Side-chain swaps in a minibinder against A-type ATP synthase subunit E

Target, A-type ATP synthase subunit E or a domain of it: MSLQTVVEDIRDEARARAQEISDAADERAEEIIADAEADADQIREEREAEVERTIEQEREQRLSSAKLEAKQARLNARRDILEDVHGDVEDALAALEGDRREELTRALLDAAVDEFDDSDELSVYGRASDQSLLEDVLDDYDGATYAGERDCLGGVVVESNESRVRVNNTFDSILEDVWEDNLKAISDRLFEDQ

Starting binder: SGEAERRRIRKRRNRLWILMLEAILEIFEERKRGVQAEFDGLGDGSEEDRERKAMLQIQLNFFAKIIARVRAILRMYRREMRE

The two are predicted to dock like this:
Amino acid sequence: MSLQTVVEDIRDEARARAQEISDAADERAEEIIADAEADADQIREEREAEVERTIEQEREQRLSSAKLEAKQARLNARRDILEDVHGDVEDALAALEGDRREELTRALLDAAVDEFDDSDELSVYGRASDQSLLEDVLDDYDGATYAGERDCLGGVVVESNESRVRVNNTFDSILEDVWEDNLKAISDRLFEDQ
Amino acid sequence: SGEAERRRIRKRRNRLWILMLEAILEIFEERKRGVQAEFDGLGDGSEEDRERKAMLQIQLNFFAKIIARVRAILRMYRREMRE
Repeated sequence: MSLQTVVEDIRDEARARAQEISDAADERAEEIIADAEADADQIREEREAEVERTIEQEREQRLSSAKLEAKQARLNARRDILEDVHGDVEDALAALEGDRREELTRALLDAAVDEFDDSDELSVYGRASDQSLLEDVLDDYDGATYAGERDCLGGVVVESNESRVRVNNTFDSILEDVWEDNLKAISDRLFEDQ
Repeated sequence: SGEAERRRIRKRRNRLWILMLEAILEIFEERKRGVQAEFDGLGDGSEEDRERKAMLQIQLNFFAKIIARVRAILRMYRREMRE
């Protein structure tokens, strides 16, 4: 083996080792890049999932708020309707005429008189425009006389001259009793049930 | 005599309540007819019309429920008057 052959063998081994070092560095570089790309992909996926959760939470909150607002609007509308109808009934009672007004007035007067002793002297009050009606109706009631006016929609207030006990059977009073006992309770239940 | 007197007083009060509830029912029915007429007069062509009809439908549903309940109460008082 010549000296020149030994030198060539050393150079070939050095080139082979340099190539191994370069190849290992390239593989390590490829691994670093692949790991960085995988990390970037995972960060992107996590960010997208978080944005989706945030959007869904905001959507659910807005839906819940809209449902509450709709319920509030329904409750307000129902209350307004009942107030309007109450006013309409008051106006209709004030406008009652003829036989219907007399019928209701007699029923109210009968109920009031029943609360006193037969021997009591009774003073009957009513709406100013009902004076003639009451004077005519009271011809049928012994011991009861028209005594003056009251600010009301109609009906009667009856007082005993002896005891000063008073029975208020005006349209106003009966309407409020019926409204509170029957219609307000119904309305409150309807509001609860939607 | 005490029982008979209490029954007579209850029947007179129930007559007053029947008369008052009948007037209230007539007003509810008249209001419902007005709302129904407005509902029936609207088309479906504009968003404003559709929104108004939705509001009117809420009112119609409420009127239907309360009218049915008042009629049930009236039937109860009328039955008591016969007894």

The site lay on the target's helices. Its hydrophobic surface included Leu82, Val85, Val89, Leu93, Ile174, Leu175 and Val178, with charged residues such as Arg78, Asp84, Asp88 and Asp114 alongside. The 83-residue binder met it with two helices, using residues from Arg12 to Arg31 in helix 1 and from Gln59 to Ile73 in helix 2.

All structures and binding effects described here were computed, and none was measured. Each mutant was built from and compared with the current lead, initially the starting binder.

1. In silico, the Glu22→Met/Val70→Phe mutant's affinity declined relative to the current lead. Glu22 in helix 1 had only grazed target Arg100, and Val70 in helix 2 had only grazed target Leu183. The mutant could not be placed reliably on the target, and such marginal contacts did not explain the loss.

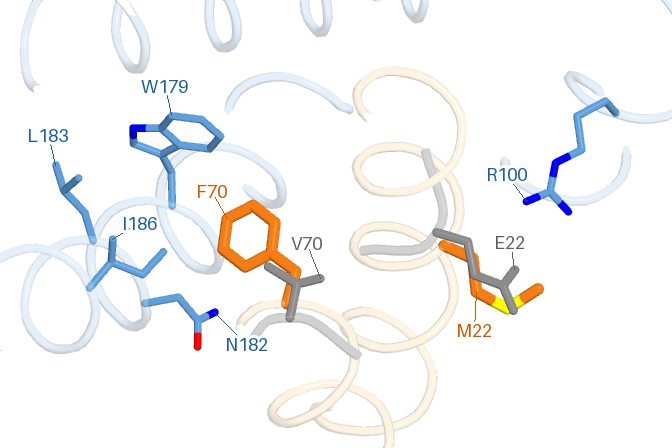
Glu22→Met/Val70→Phe is shown with old side chains in gray, new ones in orange, and target Arg100, Trp179, Asn182, Leu183 and Ile186 in blue. In every panel, a dashed line is a polar contact in that particular model; the text follows the consensus of the predictions, so the two can differ.

2. Given Met20→Trp, the model expected diminished binding. Met20, in helix 1, had nestled against target Leu93, Ile174, Leu175 and Val178. No dependable complex emerged for the mutant, but a rigid indole plausibly fitted this hydrophobic patch less well than flexible methionine.

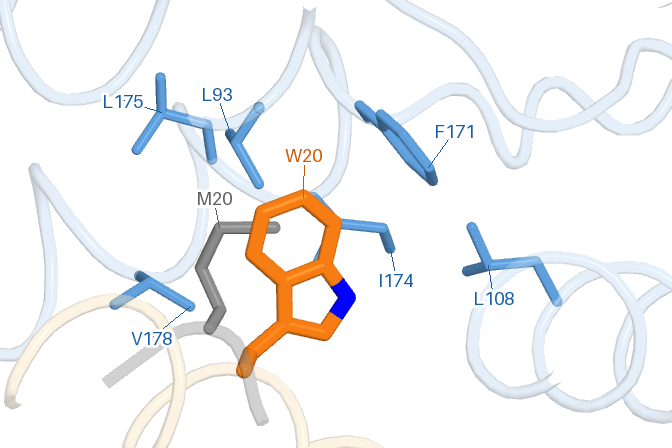
Met20→Trp is shown with target Leu93, Leu108, Phe171, Ile174, Leu175 and Val178.

3. The Met20→Ser mutant's predicted affinity was far lower than the current lead's. Its placement was also uncertain. Small, polar serine probably could not cover the hydrophobic surface that methionine had buried.

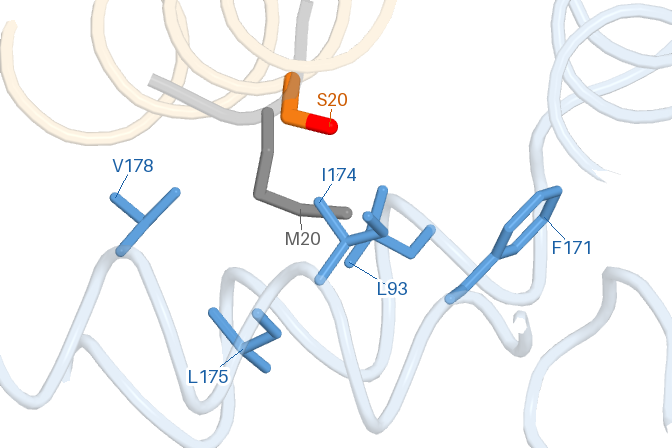
Met20→Ser is shown with target Leu93, Phe171, Ile174, Leu175 and Val178.

4. With Phe28→Glu, binding was expected to decrease sharply. The helix 1 ring had rested on target Leu82 and Val85. The mutant gave no trustworthy bound structure, but burying a carboxylate there would presumably cost hydration without offering a countercharge.

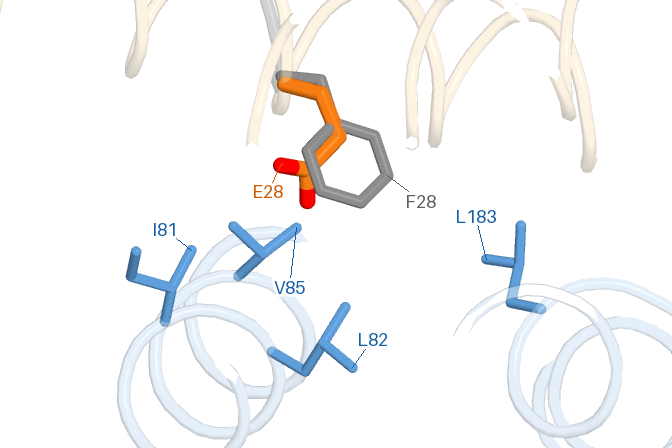
Phe28→Glu is laid onto the earlier design's pose, beside target Ile81, Leu82, Val85 and Leu183.

5. In silico, the Trp17→Glu mutant's affinity was on par with the current lead. Trp17 in helix 1 had lain against target Val178 and Asp181, and glutamate kept only Val178. Elsewhere, binder Arg13 gained a salt bridge to target Asp177 and binder Ile66 met target Ile186, perhaps in compensation. The starting binder remained the lead.

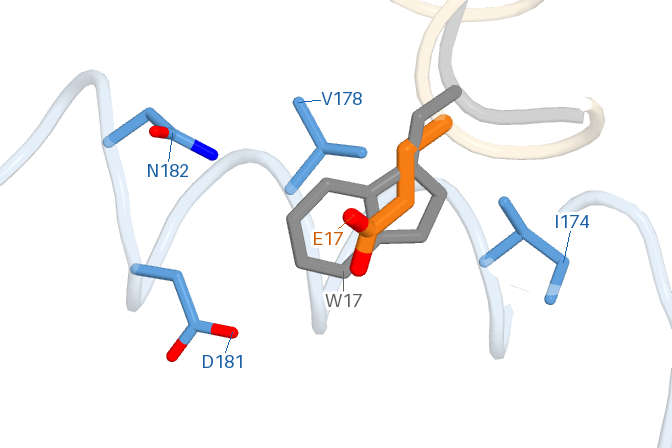
Trp17→Glu is shown with target Ile174, Val178, Asp181 and Asn182.

6. Given Leu16→Lys/Glu30→Arg/Phe62→Glu, the model expected greatly improved binding. In helix 2, Phe62 had contacted target Arg78, Ile81, Leu82 and Leu190, whereas Glu62 lay along Arg78 and formed a salt bridge with it. In helix 1, Lys16 kept target Leu108 and exchanged Ala107 for Ile174, while position 30, formerly free, brushed target Asp88. Charge pairing was a plausible contributor, though no swap could be credited alone. This mutant became the current lead.

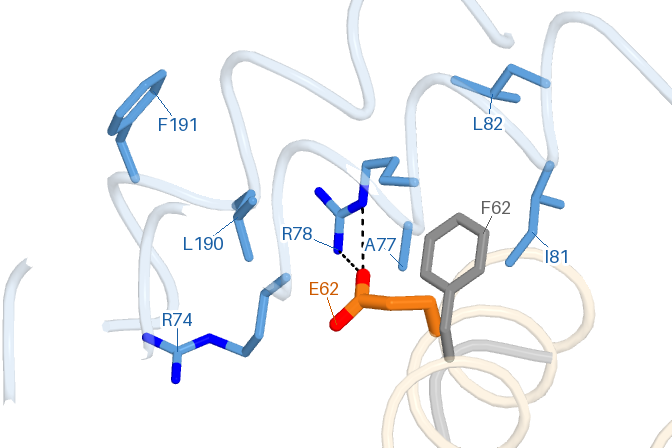
Phe62→Glu is shown with target residues including Arg78, Ile81, Leu82 and Leu190.

7. The Ile9→Arg/Arg31→Lys/Gln59→Glu mutant's computed affinity was far lower than the current lead's. Binder Arg31 had bridged target Asp84 and Asp88, but lysine paired only with Asp88. Position 9 went from no steady contact to grazing target Asp114, and Glu59 leaned on target Ile81, which glutamine had only skimmed. Losing the broad guanidinium group or setting a charge against isoleucine could each have hurt.

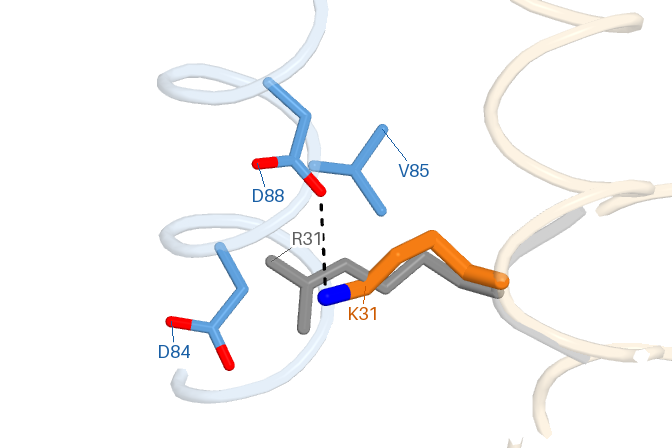
Arg31→Lys is shown with target Asp84, Val85 and Asp88.

8. With Met20→Tyr/Ile66→Leu, binding was expected to fall steeply. Tyr20 made hydrogen bonds to the backbone of target Phe171 and Leu175 but lost Val178, and binder Ile24 left target Leu175 and Trp179. In helix 2, Leu66 kept target Leu82 but lost Ile186. The ring may have disturbed neighboring packing by more than its hydrogen bonds repaid, although the swaps were not separated.

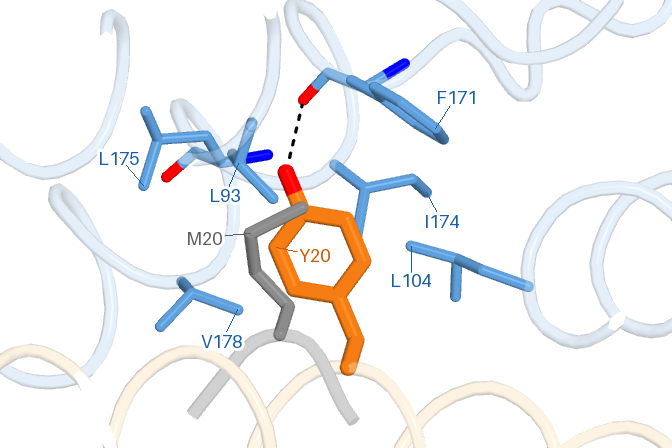
Met20→Tyr is shown with target Leu93, Leu104, Phe171, Ile174, Leu175 and Val178.

9. In silico, the Leu19→Pro mutant's affinity improved over the current lead. Leucine, in helix 1, had touched target Glu103 and Leu104, and proline retained only Leu104. An unfavorable approach of binder Arg69 to target Arg189 also disappeared. Proline usually strains a helix, and the local contacts did not explain the gain. The swap was carried forward.

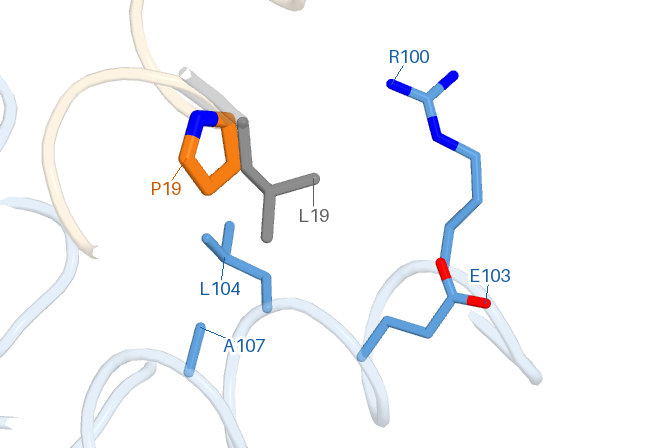
Leu19→Pro is shown with target Arg100, Glu103, Leu104 and Ala107.

10. Given Ile24→Val, the model expected essentially unaltered binding. Ile24 in helix 1 had sat against target Val89, Leu175, Trp179 and Leu183, and the shorter valine kept Val89 and Trp179. A smaller β-branched hydrophobe apparently sufficed, but the current lead kept isoleucine.

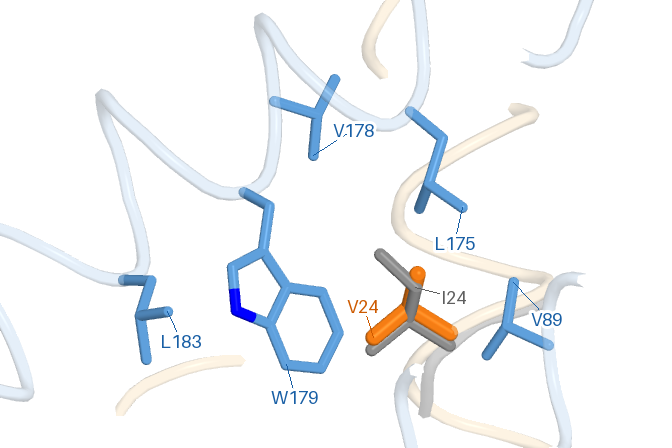
Ile24→Val is shown with target Val89, Leu175, Val178, Trp179 and Leu183.

11. The Trp17→Asn/Ile24→Leu/Glu62→Ser mutant's predicted affinity was much lower than the current lead's. Asn17 kept target Val178 but gave up Asp177 and Asp181. Leu24 held only target Leu175, losing the Val89 and Trp179 contacts that valine had preserved. Ser62 met target Phe191 instead of pairing with Arg78. Any of these changes could have contributed.

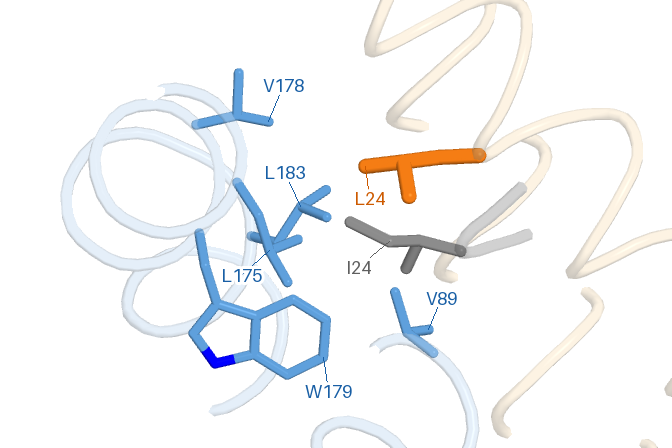
Ile24→Leu is shown with target Val89, Leu175, Val178, Trp179 and Leu183.

12. With Ile24→Met/Phe28→Tyr/Phe63→Glu, binding was expected to decrease greatly. Met24 lay on target Leu175 and Val178, away from Val89 and Trp179. Tyr28 kept target Val85 but exchanged Ile81 and Leu82 for Val89. In helix 2, position 63 moved from target Ile81 to Val85, now bringing a charge to a nonpolar surface. Together the swaps probably spoiled the hydrophobic fit.

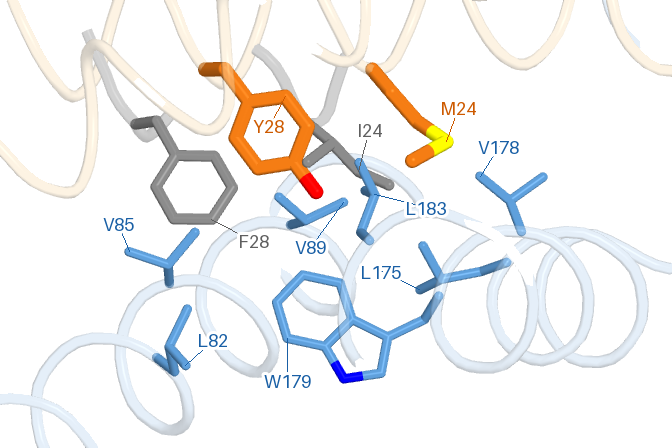
Ile24→Met/Phe28→Tyr is shown with target residues including Leu82, Val85, Val89, Leu175 and Trp179.

13. In silico, the Met20→Trp/Glu26→Asp mutant's affinity declined far below the current lead's. Trp20 reached target Phe171 but lost Leu175 and Val178. Also in helix 1, the shorter Asp26 lost glutamate's salt bridge to target Arg100. Tryptophan had already been unfavorable alone, so the salt bridge's own worth remained unclear.

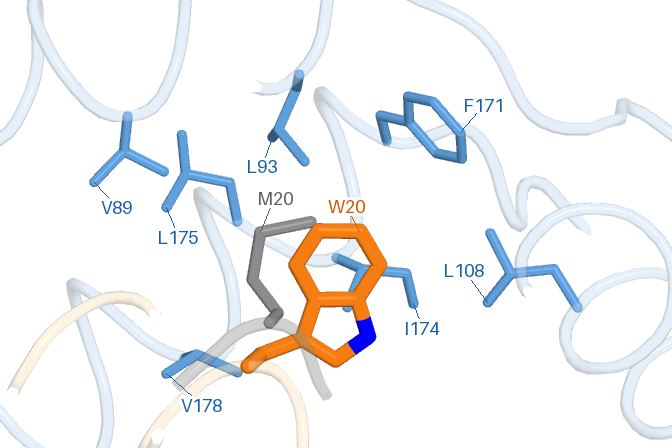
Met20→Trp is shown with target residues including Leu93, Phe171, Ile174, Leu175 and Val178.

14. Given Lys16→Ile/Glu62→Tyr, the model expected severely diminished binding. Ile16 preserved lysine's packing against target Leu108, Ala111 and Ile174, but not its hydrogen bond to Asn169. Tyr62 covered target Ile81, Leu82 and Leu190 and hydrogen-bonded to Ser187, at the expense of the Arg78 salt bridge. The added packing seemingly could not replace the lost polar pairings.

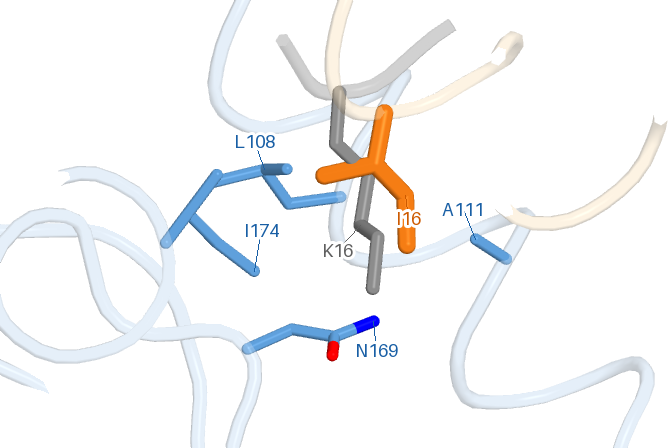
Lys16→Ile is shown with target Leu108, Ala111, Asn169 and Ile174.

15. The Trp17→Gln/Met76→Arg/Tyr77→Met mutant's modelled affinity was lower than the current lead's. Gln17 kept target Val178 and hydrogen-bonded to Asp181 and Asn182, but lacked the indole's broad packing. In helix 2, Tyr77's hydrogen bond to target Asn182 was lost, and both Met77 and the formerly free position 76 merely brushed that residue. The new hydrogen bonds, competing with water, may have repaid too little.

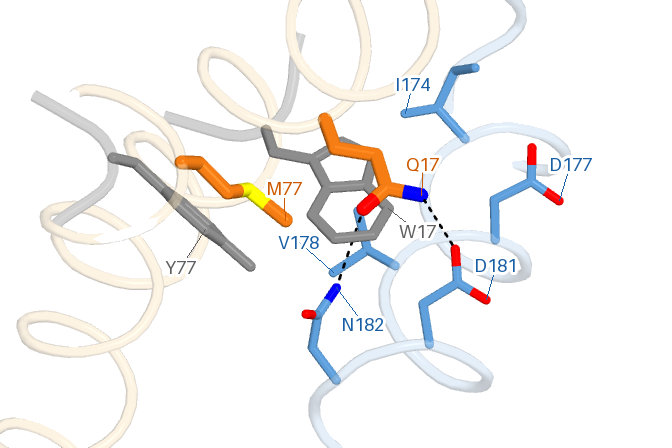
Trp17→Gln/Tyr77→Met is shown with target Ile174, Asp177, Val178, Asp181 and Asn182.

16. With Glu62→Leu, binding was expected to drop sharply. Leucine settled on target Ile81 in place of the salt bridge to Arg78. Farther away, binder Arg12 lost its salt bridge to target Asp114, and binder Lys16 left target Leu108 and Ala111. This single swap suggested that Glu62 helped seat the whole binder.

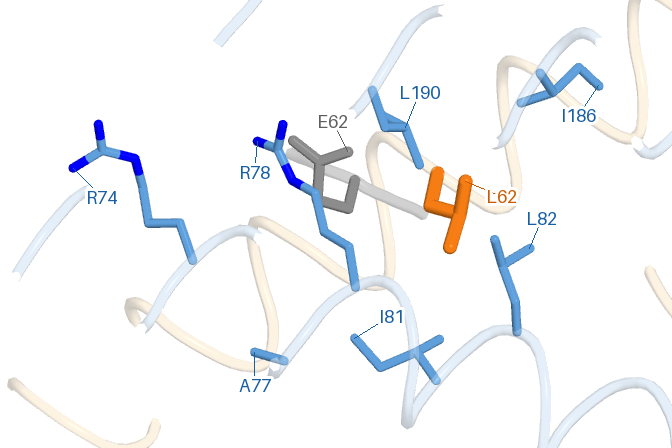
Glu62→Leu is shown with target residues including Arg78, Ile81 and Leu82.

17. In silico, the Glu62→Ser mutant's affinity declined relative to the current lead. Serine only skimmed target Leu190, and the salt bridges to target Arg78 and Asp114 again disappeared. Since neither a hydrophobic nor a small polar side chain matched glutamate, its charge and reach probably mattered.

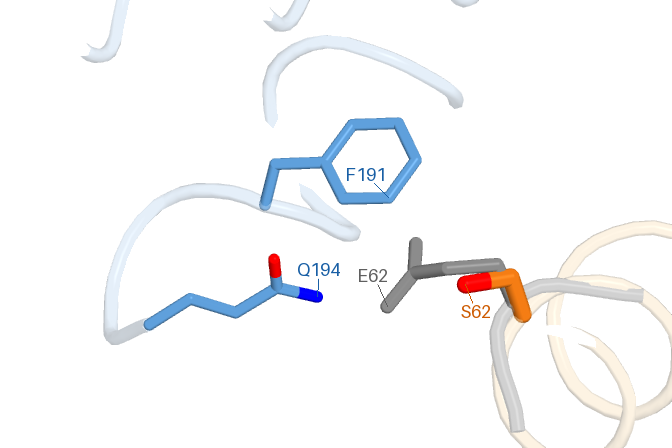
Glu62→Ser is shown with the old binder laid onto the new pose, beside target Phe191 and Gln194.

18. Given Ala23→Ile/Arg30→Lys, the model expected improved binding. Ala23 in helix 1 had made no steady contact, whereas isoleucine lightly touched target Val89, Leu93, Leu96, Arg100 and Leu104. Neither residue at binder position 30 engaged the target consistently. Filling a mostly hydrophobic gap was a reasonable explanation, though neither swap was tested alone. Both were kept.

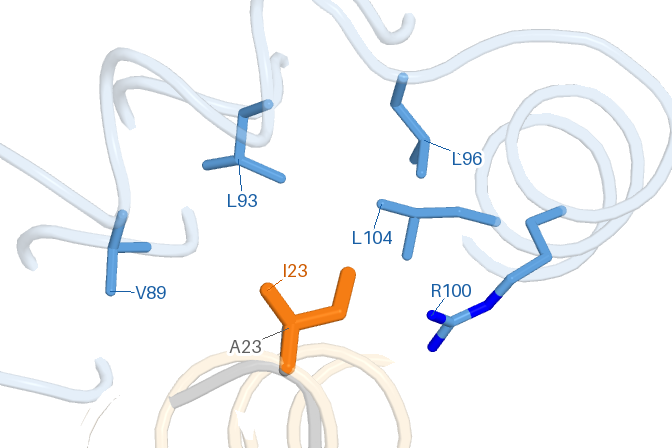
Ala23→Ile is shown with target Val89, Leu93, Leu96, Arg100 and Leu104.

Mutant 18 ranked best overall, with predicted binding far better than that of the starting binder, from which it differed by Leu16→Lys/Leu19→Pro/Ala23→Ile/Glu30→Lys/Phe62→Glu. Its interface was modelled with confidence.

Final binder: SGEAERRRIRKRRNRKWIPMLEIILEIFEKRKRGVQAEFDGLGDGSEEDRERKAMLQIQLNEFAKIIARVRAILRMYRREMRE

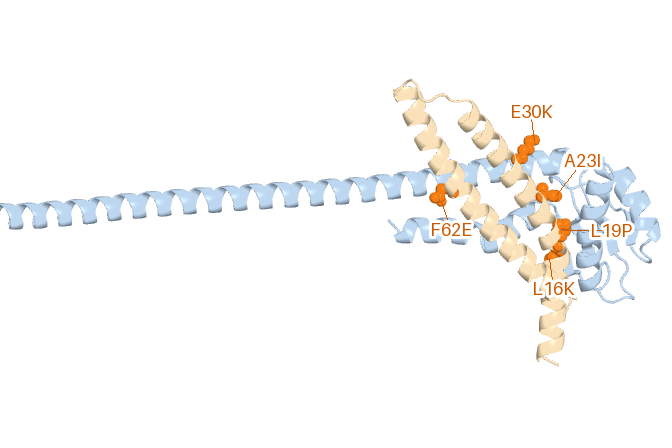
The whole final complex is shown with the target in pale blue, the binder in pale orange, and side chains that differ from the start as orange spheres.

Against this target, the predictions favored a closely fitted hydrophobic center on binder helix 1. It had flexible methionine at 20 against target Leu93, Ile174, Leu175 and Val178, β-branched isoleucine or valine at 24 against target Val89 and Trp179, and phenylalanine at 28 against target Leu82 and Val85. Proline was preferred to leucine at binder position 19. Binder Lys16 and Ile23 belonged to favorable combinations, while position 17 accepted glutamate as well as tryptophan in the starting background.

Around that center, the predictions favored complementary charges. The clearest case was binder Glu62 opposite target Arg78. Less direct evidence supported binder Arg31 opposite target Asp84 and Asp88, binder Glu26 opposite target Arg100, and binder Arg12 opposite target Asp114.

They disfavored bulky rings or serine at binder position 20, glutamate at 28, and the uncharged replacements tried at 62. Leucine and methionine at 24 were also suspect, although they appeared only alongside other swaps.